# Substitutions in a minibinder against a DUF4376 domain-containing protein

The target is a DUF4376 domain-containing protein from Pseudomonadota, possibly a single domain of it, and the binder is a 74-residue minibinder.

Target sequence: MPYFQDTSGRLHFLSEDDIANGGESFLPSGCTSITDAEAEAIENPPLTLSESRKLQDAMIDAAYVVAAQMDVSYSTAAGVTKTYQADCGGSTGLDSQSVLLKAVTGYDLAAAVPSGFTWKSADNTLVAFTLDDLKGLYAAMLEQGRVAFAKRAALKAEIAAATTIEGVQAITWG

Starting design: MSDDSLISRFIRLAREFLRRVLPSERKASHSDFRERNGPYRLDKIAEAIQEIAREVLREFRAERKDDDDQKPNQ

Predicted structure:
Amino acid sequence: MPYFQDTSGRLHFLSEDDIANGGESFLPSGCTSITDAEAEAIENPPLTLSESRKLQDAMIDAAYVVAAQMDVSYSTAAGVTKTYQADCGGSTGLDSQSVLLKAVTGYDLAAAVPSGFTWKSADNTLVAFTLDDLKGLYAAMLEQGRVAFAKRAALKAEIAAATTIEGVQAITWG
Amino acid sequence: MSDDSLISRFIRLAREFLRRVLPSERKASHSDFRERNGPYRLDKIAEAIQEIAREVLREFRAERKDDDDQKPNQ
């Protein structure tokens, strides 16, 4: 409770003991007592609308990164439906999307996959894959990314159009 | 049963983080009051949100270690 604000808006703190010993006489002229809540608002002001938009944009950008890397459902030509990991952005090139792209590109040059070729699903099941299945799975990962990117753009447009802090903060990925 | 989805887990964790650090939703103690000042506040919060997303993805990959068997050298 023993916060004070001077005429320039600066905060001063006196303990209860300081006040009991006449410490208020050392405050600049014109200081007024303020509550702890008032002092907190001065030192850590509420977000502005512009600041709320910046923060919400960051939330949407981070959600997009996660959404674009969720497991992807795919049904092979043989009718086996499973989900497949779709992580990306690793510096080693060993992430699921990079490995799949290398397989698509490499086997497309050979116009076929090897005999008995399989691809591992997210539940660790080995599934028989053709070259067309590799291409189809990669296309499904691209589509997931495209849909996530479009949702990011739409939500950011809503954030930019919102006129209140509460309105901005209500705009979430899910 | 595990978490519903990866994106739902991220949203929940990020909301919990924001509840703790934003002025109107903080379960405040004394020290955070003085440390939250200055022009870098929002940049630090935005960086932390991005780190939560990276951590969620990192933990998800660790839970599925056998996916490494799909490397081209196999």

The starting design lays two helices against a helical face of the target. From binder helix 1, Ile7 and Phe10 cover target Ala63 and Val66, while Ala14 and Leu18 meet target Met59. From helix 2, Ile45, Ile49, Ala53 and Leu57 follow the target from Leu55 to Gln69. Salt bridges flank this nonpolar strip, including those from binder Asp43, Arg61 and Arg64 to target Lys54, Asp87 and Asp71, respectively.

All structures and effects described here are computed, not measured by experiment. Each candidate is made from the running best, initially the starting design.

## Candidate 1: A46G

The A46G variant is predicted to bind far more loosely than the running best. Binder Ala46, in helix 2, only grazes target Leu55 and Ala58, yet with glycine no reliable binding arrangement emerges. Glycine's flexibility may weaken the helix that positions neighbouring contacts. Ala46 is retained.

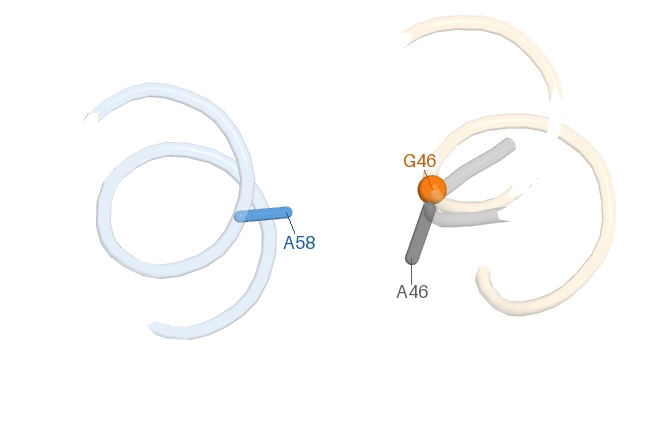
A46G is shown near target Ala58, with the old side chain in gray, the new in orange and target residues in blue. Throughout, dashed lines are the polar contacts of just the one model drawn; some don't hold up in repeat predictions, and the text doesn't count them.

## Candidate 2: I7V and I49M

With I7V and I49M, the modelled interface is much worse than that of the running best. Binder Ile7 lies against target Ala63, Val66, Met70 and Trp173, and binder Ile49 against target Met59. The variant cannot be placed confidently. Valine may underfill the broad patch at position 7, but the two effects are not separable, and neither substitution is kept.

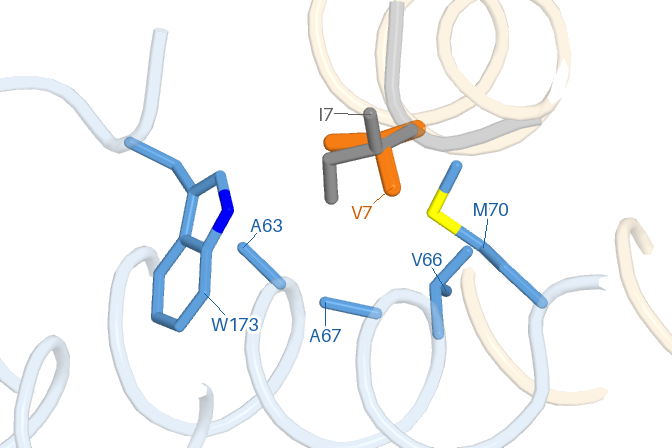
I7V is shown with target Ala63, Val66, Ala67, Met70 and Trp173.

## Candidate 3: A14L

In silico, the affinity of the A14L variant declines sharply. Binder Ala14 rests on target Met59 from helix 1, whereas leucine yields no dependable model of the complex. Its branched side chain probably needs more room than this site offers. Alanine stays.

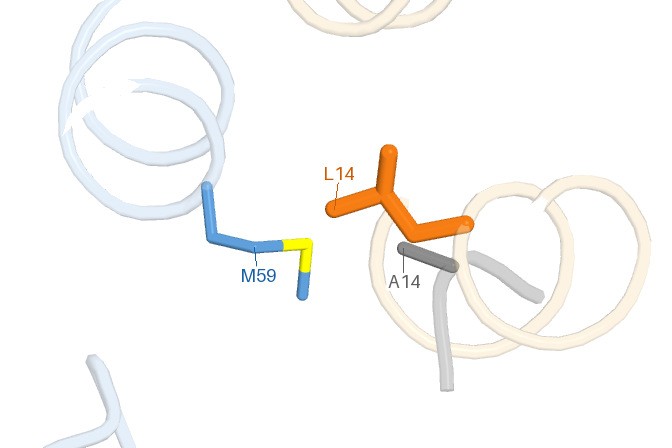
A14L, laid onto the earlier design's pose, is shown beside target Met59.

## Candidate 4: R26Y and I45L

According to the prediction, the variant with R26Y and I45L binds far worse than the running best. Binder Arg26, in a loop, forms a salt bridge with target Glu40, and binder Ile45 contacts target Leu55. The variant's placement is uncertain. Tyrosine removes the charge and leucine reshapes a nonpolar contact, so either could be responsible. Both are discarded.

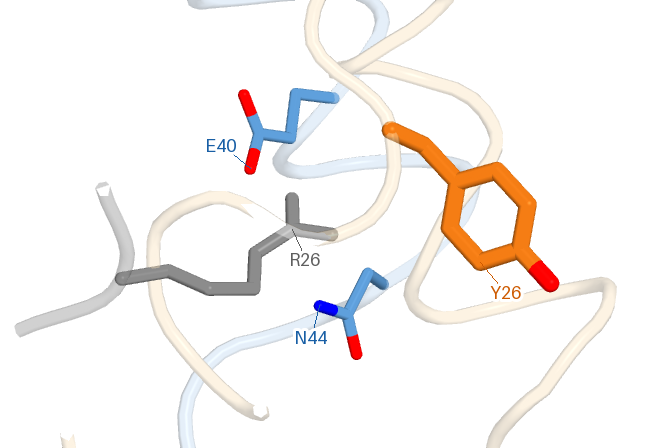
R26Y, laid onto the earlier design's pose, is shown with target Glu40 and Asn44.

## Candidate 5: S5W

S5W is expected to loosen binding. Binder Ser5, in helix 1, has no consistent target contact, and tryptophan leaves the complex without a well-defined arrangement. The contacts do not explain the decline. Serine is retained.

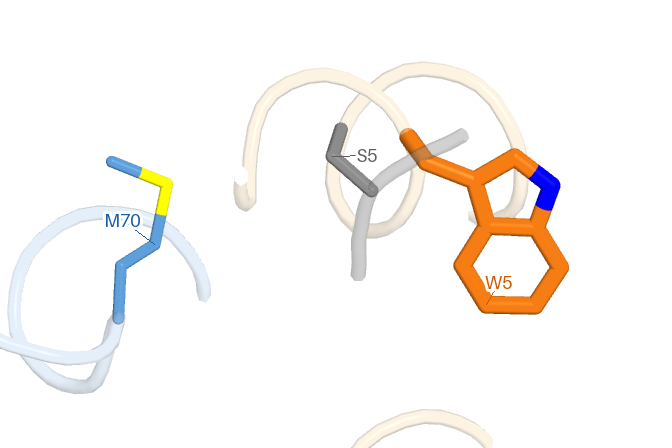
S5W is shown with target Met70.

## Candidate 6: A14Q and P72S

The computed interface for A14Q with P72S is far poorer than that of the running best. Binder Ala14 contacts target Met59, and Pro72, in the binder's tail, contacts target Val99. Neither replacement can be located reliably. Glutamine may crowd position 14, as proposed for leucine, although losing the proline could also contribute. The pair is dropped.

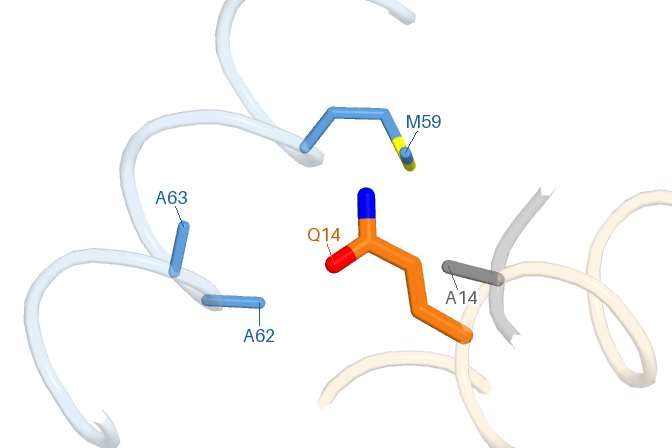
A14Q, laid onto the earlier design's pose, is shown with target Met59, Ala62 and Ala63.

## Candidate 7: A14F

Modelled affinity falls steeply with A14F. The close contact of binder Ala14 with target Met59 again gives way to an uncertain complex. Aliphatic, polar and aromatic replacements have all appeared in much poorer variants, which suggests that size is the constraint. Ala14 remains.

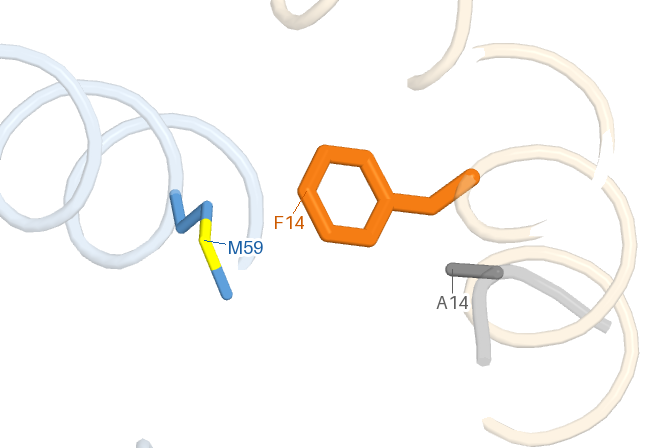
A14F is shown beside target Met59.

## Candidate 8: R64S

The R64S variant is predicted to bind worse than the running best. Binder Arg64, just beyond helix 2, pairs with target Asp71, while the serine variant has no trustworthy placement. Serine lacks arginine's reach and its charged guanidinium group, which may matter here. Arginine is kept.

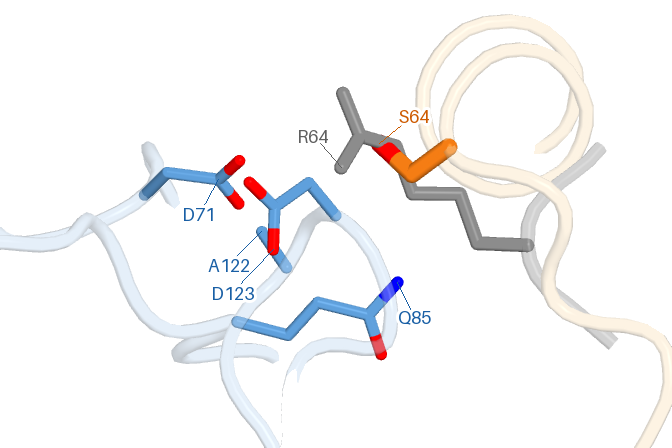
R64S is shown with target Asp71, Gln85, Ala122 and Asp123.

## Candidate 9: Q50M

Q50M is expected to make binding far tighter. Binder Gln50, in helix 2, hydrogen-bonds to the backbone of target Ala58 and touches target Ala62. Methionine gives up that bond but lies across target Asp61, Ala62 and Val65, and this wider nonpolar coverage plausibly explains the gain. Elsewhere, binder Phe33 leaves target Ala39, Glu40 and Glu43, while binder Arg36 reaches that same Glu43. This candidate becomes the running best.

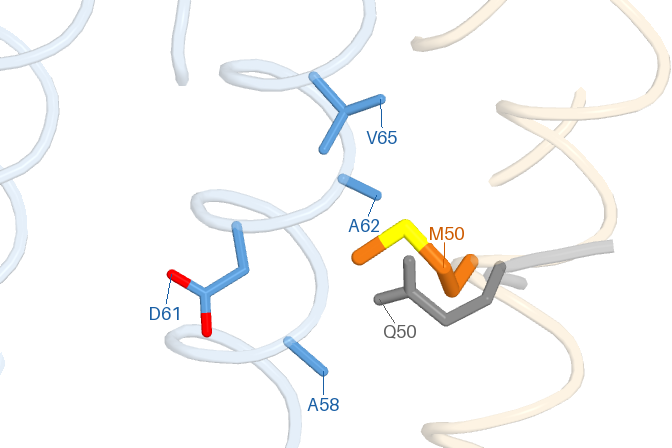
Q50M is shown with target Ala58, Asp61, Ala62 and Val65.

## Candidate 10: F60W

With F60W, the predicted interface is about equal to that of the running best. Binder Phe60, in helix 2, leans on target Asp71, whereas tryptophan only brushes target Asp71 and Gln85. Binder Arg36 also loses target Glu43. This polar edge seems to offer a larger ring little to bury against, and Phe60 stays.

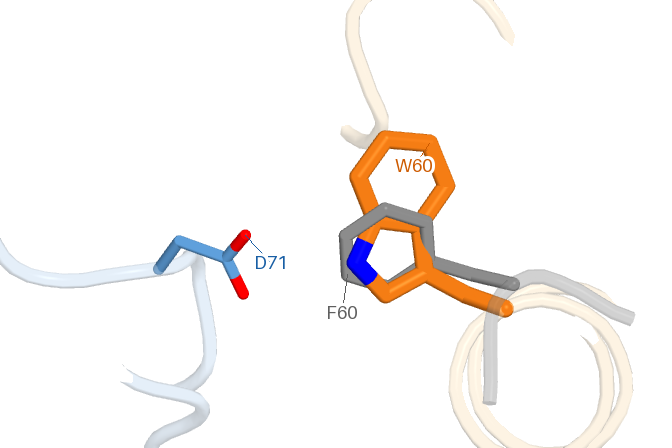
F60W is shown beside target Asp71.

## Candidate 11: L57A and K65R

In silico, affinity declines with L57A and K65R. In the running best, binder Leu57 spans target Val65, Val66 and Gln69, of which alanine just skims the last. Binder Lys65 touches target Gln85, but arginine finds no stable partner. Binder Arg64 picks up that glutamine, and binder Arg36 loses target Glu43. Uncovering the two valines is a plausible cause, though it is not isolated. Neither substitution is kept.

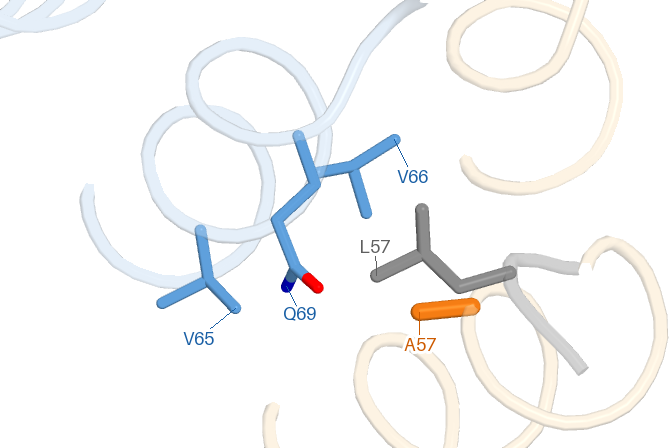
L57A is shown with target Val65, Val66 and Gln69.

## Candidate 12: R64K

According to the prediction, the R64K variant binds much worse than the running best. Lysine keeps the salt bridge to target Asp71 and adds contact with target Gln85. Binder Ile7 gains target Ala67, while binder Leu6 loses target Met70. These small changes do not account for so large a decline. Together with R64S, the result suggests a preference for arginine beyond charge alone, and Arg64 is retained.

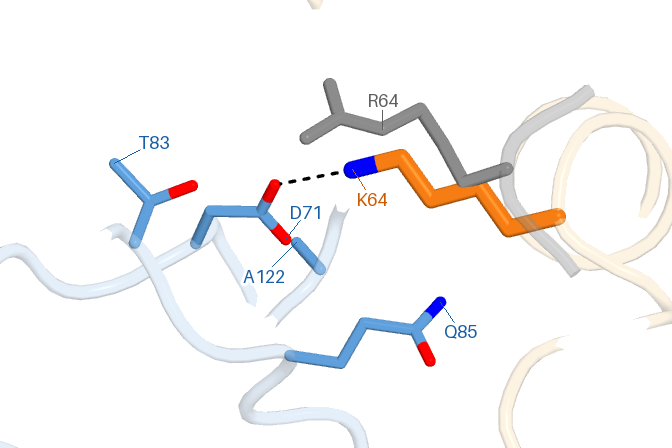
R64K is shown with target Asp71, Thr83, Gln85 and Ala122.

## Candidate 13: K71N

The K71N variant is predicted to bind on par with the running best. In the binder's tail, Lys71 makes marginal contact with target Ser96, whereas asparagine settles against target Trp119. This peripheral exchange apparently contributes little, and it is not carried forward.

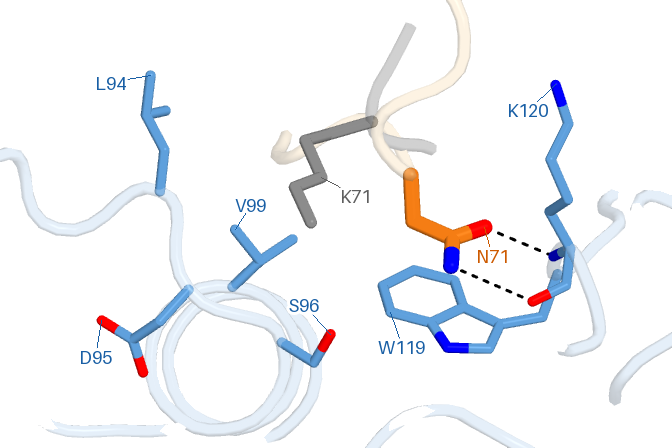
K71N is shown with target Leu94, Asp95, Ser96, Val99, Trp119 and Lys120.

## Candidate 14: I11E and I49M

For I11E with I49M, the modelled interface roughly matches that of the running best. Like binder Ile11, glutamate touches target Trp173, and it adds hydrogen bonds to the backbone of target Trp173 and Gly174. At binder position 49, methionine adds target Leu55 to isoleucine's contacts with Ala58 and Met59.

Binder Ile7 and Phe10 gain target Ala67 and Met59, respectively, while binder Leu6, Ala14 and Arg36 lose target Met70, Met59 and Glu43. Gains and losses may cancel. Methionine's tolerance here casts suspicion on I7V in candidate 2, although the backgrounds differ. Neither substitution is adopted.

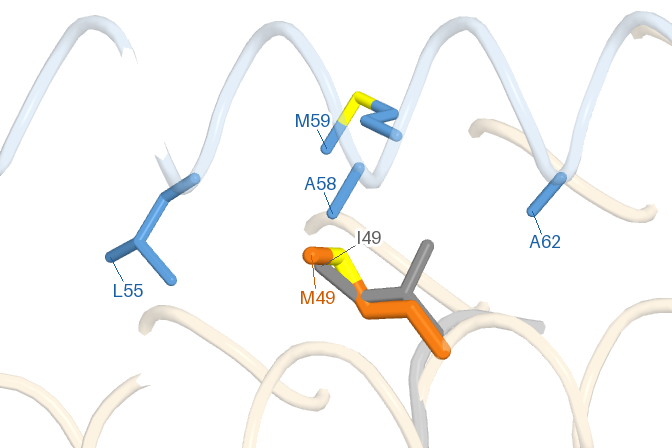
I49M is shown with target Leu55, Ala58, Met59 and Ala62.

## Candidate 15: D3N and I7M

Computed affinity improves with D3N and I7M. Binder Asp3, in helix 1, has no lasting contact, whereas asparagine lies against target Met70 and Asp71 and hydrogen-bonds to the latter's backbone. Binder Met7 keeps isoleucine's contacts with target Ala63, Val66, Met70 and Trp173 and adds Ala67. The binder shifts, and its Leu6 leaves target Met70. Removing a negative charge near target Asp71 and filling the nonpolar patch more fully could each help, but neither is isolated. Both are carried forward.

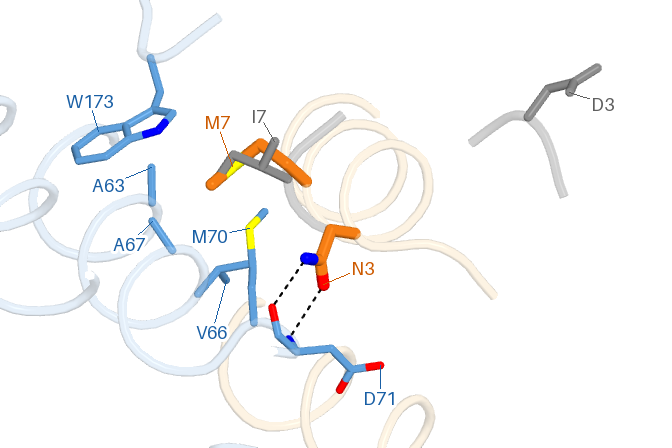
I7M and D3N are shown with target Ala63, Val66, Ala67, Met70, Asp71 and Trp173.

## The final design

The overall best is candidate 15, which carries D3N, I7M and Q50M. Its interface is modelled with confidence, and it is predicted to bind far better than the starting design.

Final sequence: MSNDSLMSRFIRLAREFLRRVLPSERKASHSDFRERNGPYRLDKIAEAIMEIAREVLREFRAERKDDDDQKPNQ

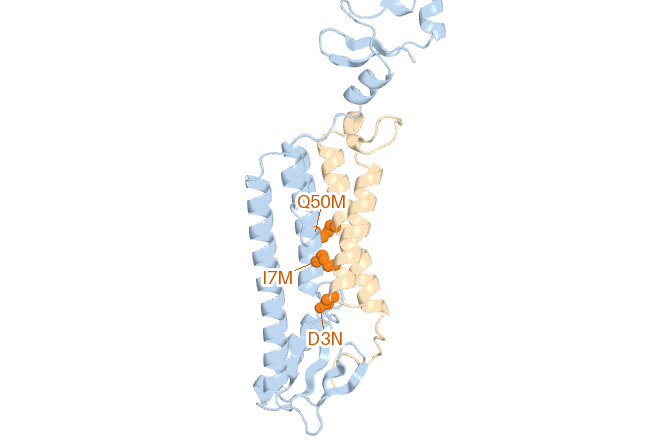
The final complex is shown with the target in pale blue, the binder in pale orange and side chains that differ from the start as orange spheres.

## What the target wants from a binder

The predictions favor nonpolar coverage of the target helix from Leu55 to Met70, provided by binder Met7, Phe10, Leu18, Ile45, Ile49, Met50, Ala53 and Leu57. The clearest gain comes from methionine at binder position 50, over target Ala62 and Val65. Binder positions 14 and 46 appear to need alanine, the first probably for lack of space and the second perhaps for helix stability.

At the edges, the models favor binder Arg64 opposite target Asp71, and neutral Asn3 in combination with Met7. Salt bridges from binder Asp43 and Arg61 to target Lys54 and Asp87 persist, though their importance is untested.

The predictions argue against larger residues at binder position 14, glycine at 46, tryptophan at 5, and serine or lysine at 64. Shortening the side chain at 7 or 57 also looks unfavorable, as does combining R26Y with I45L, but that evidence comes only from paired substitutions.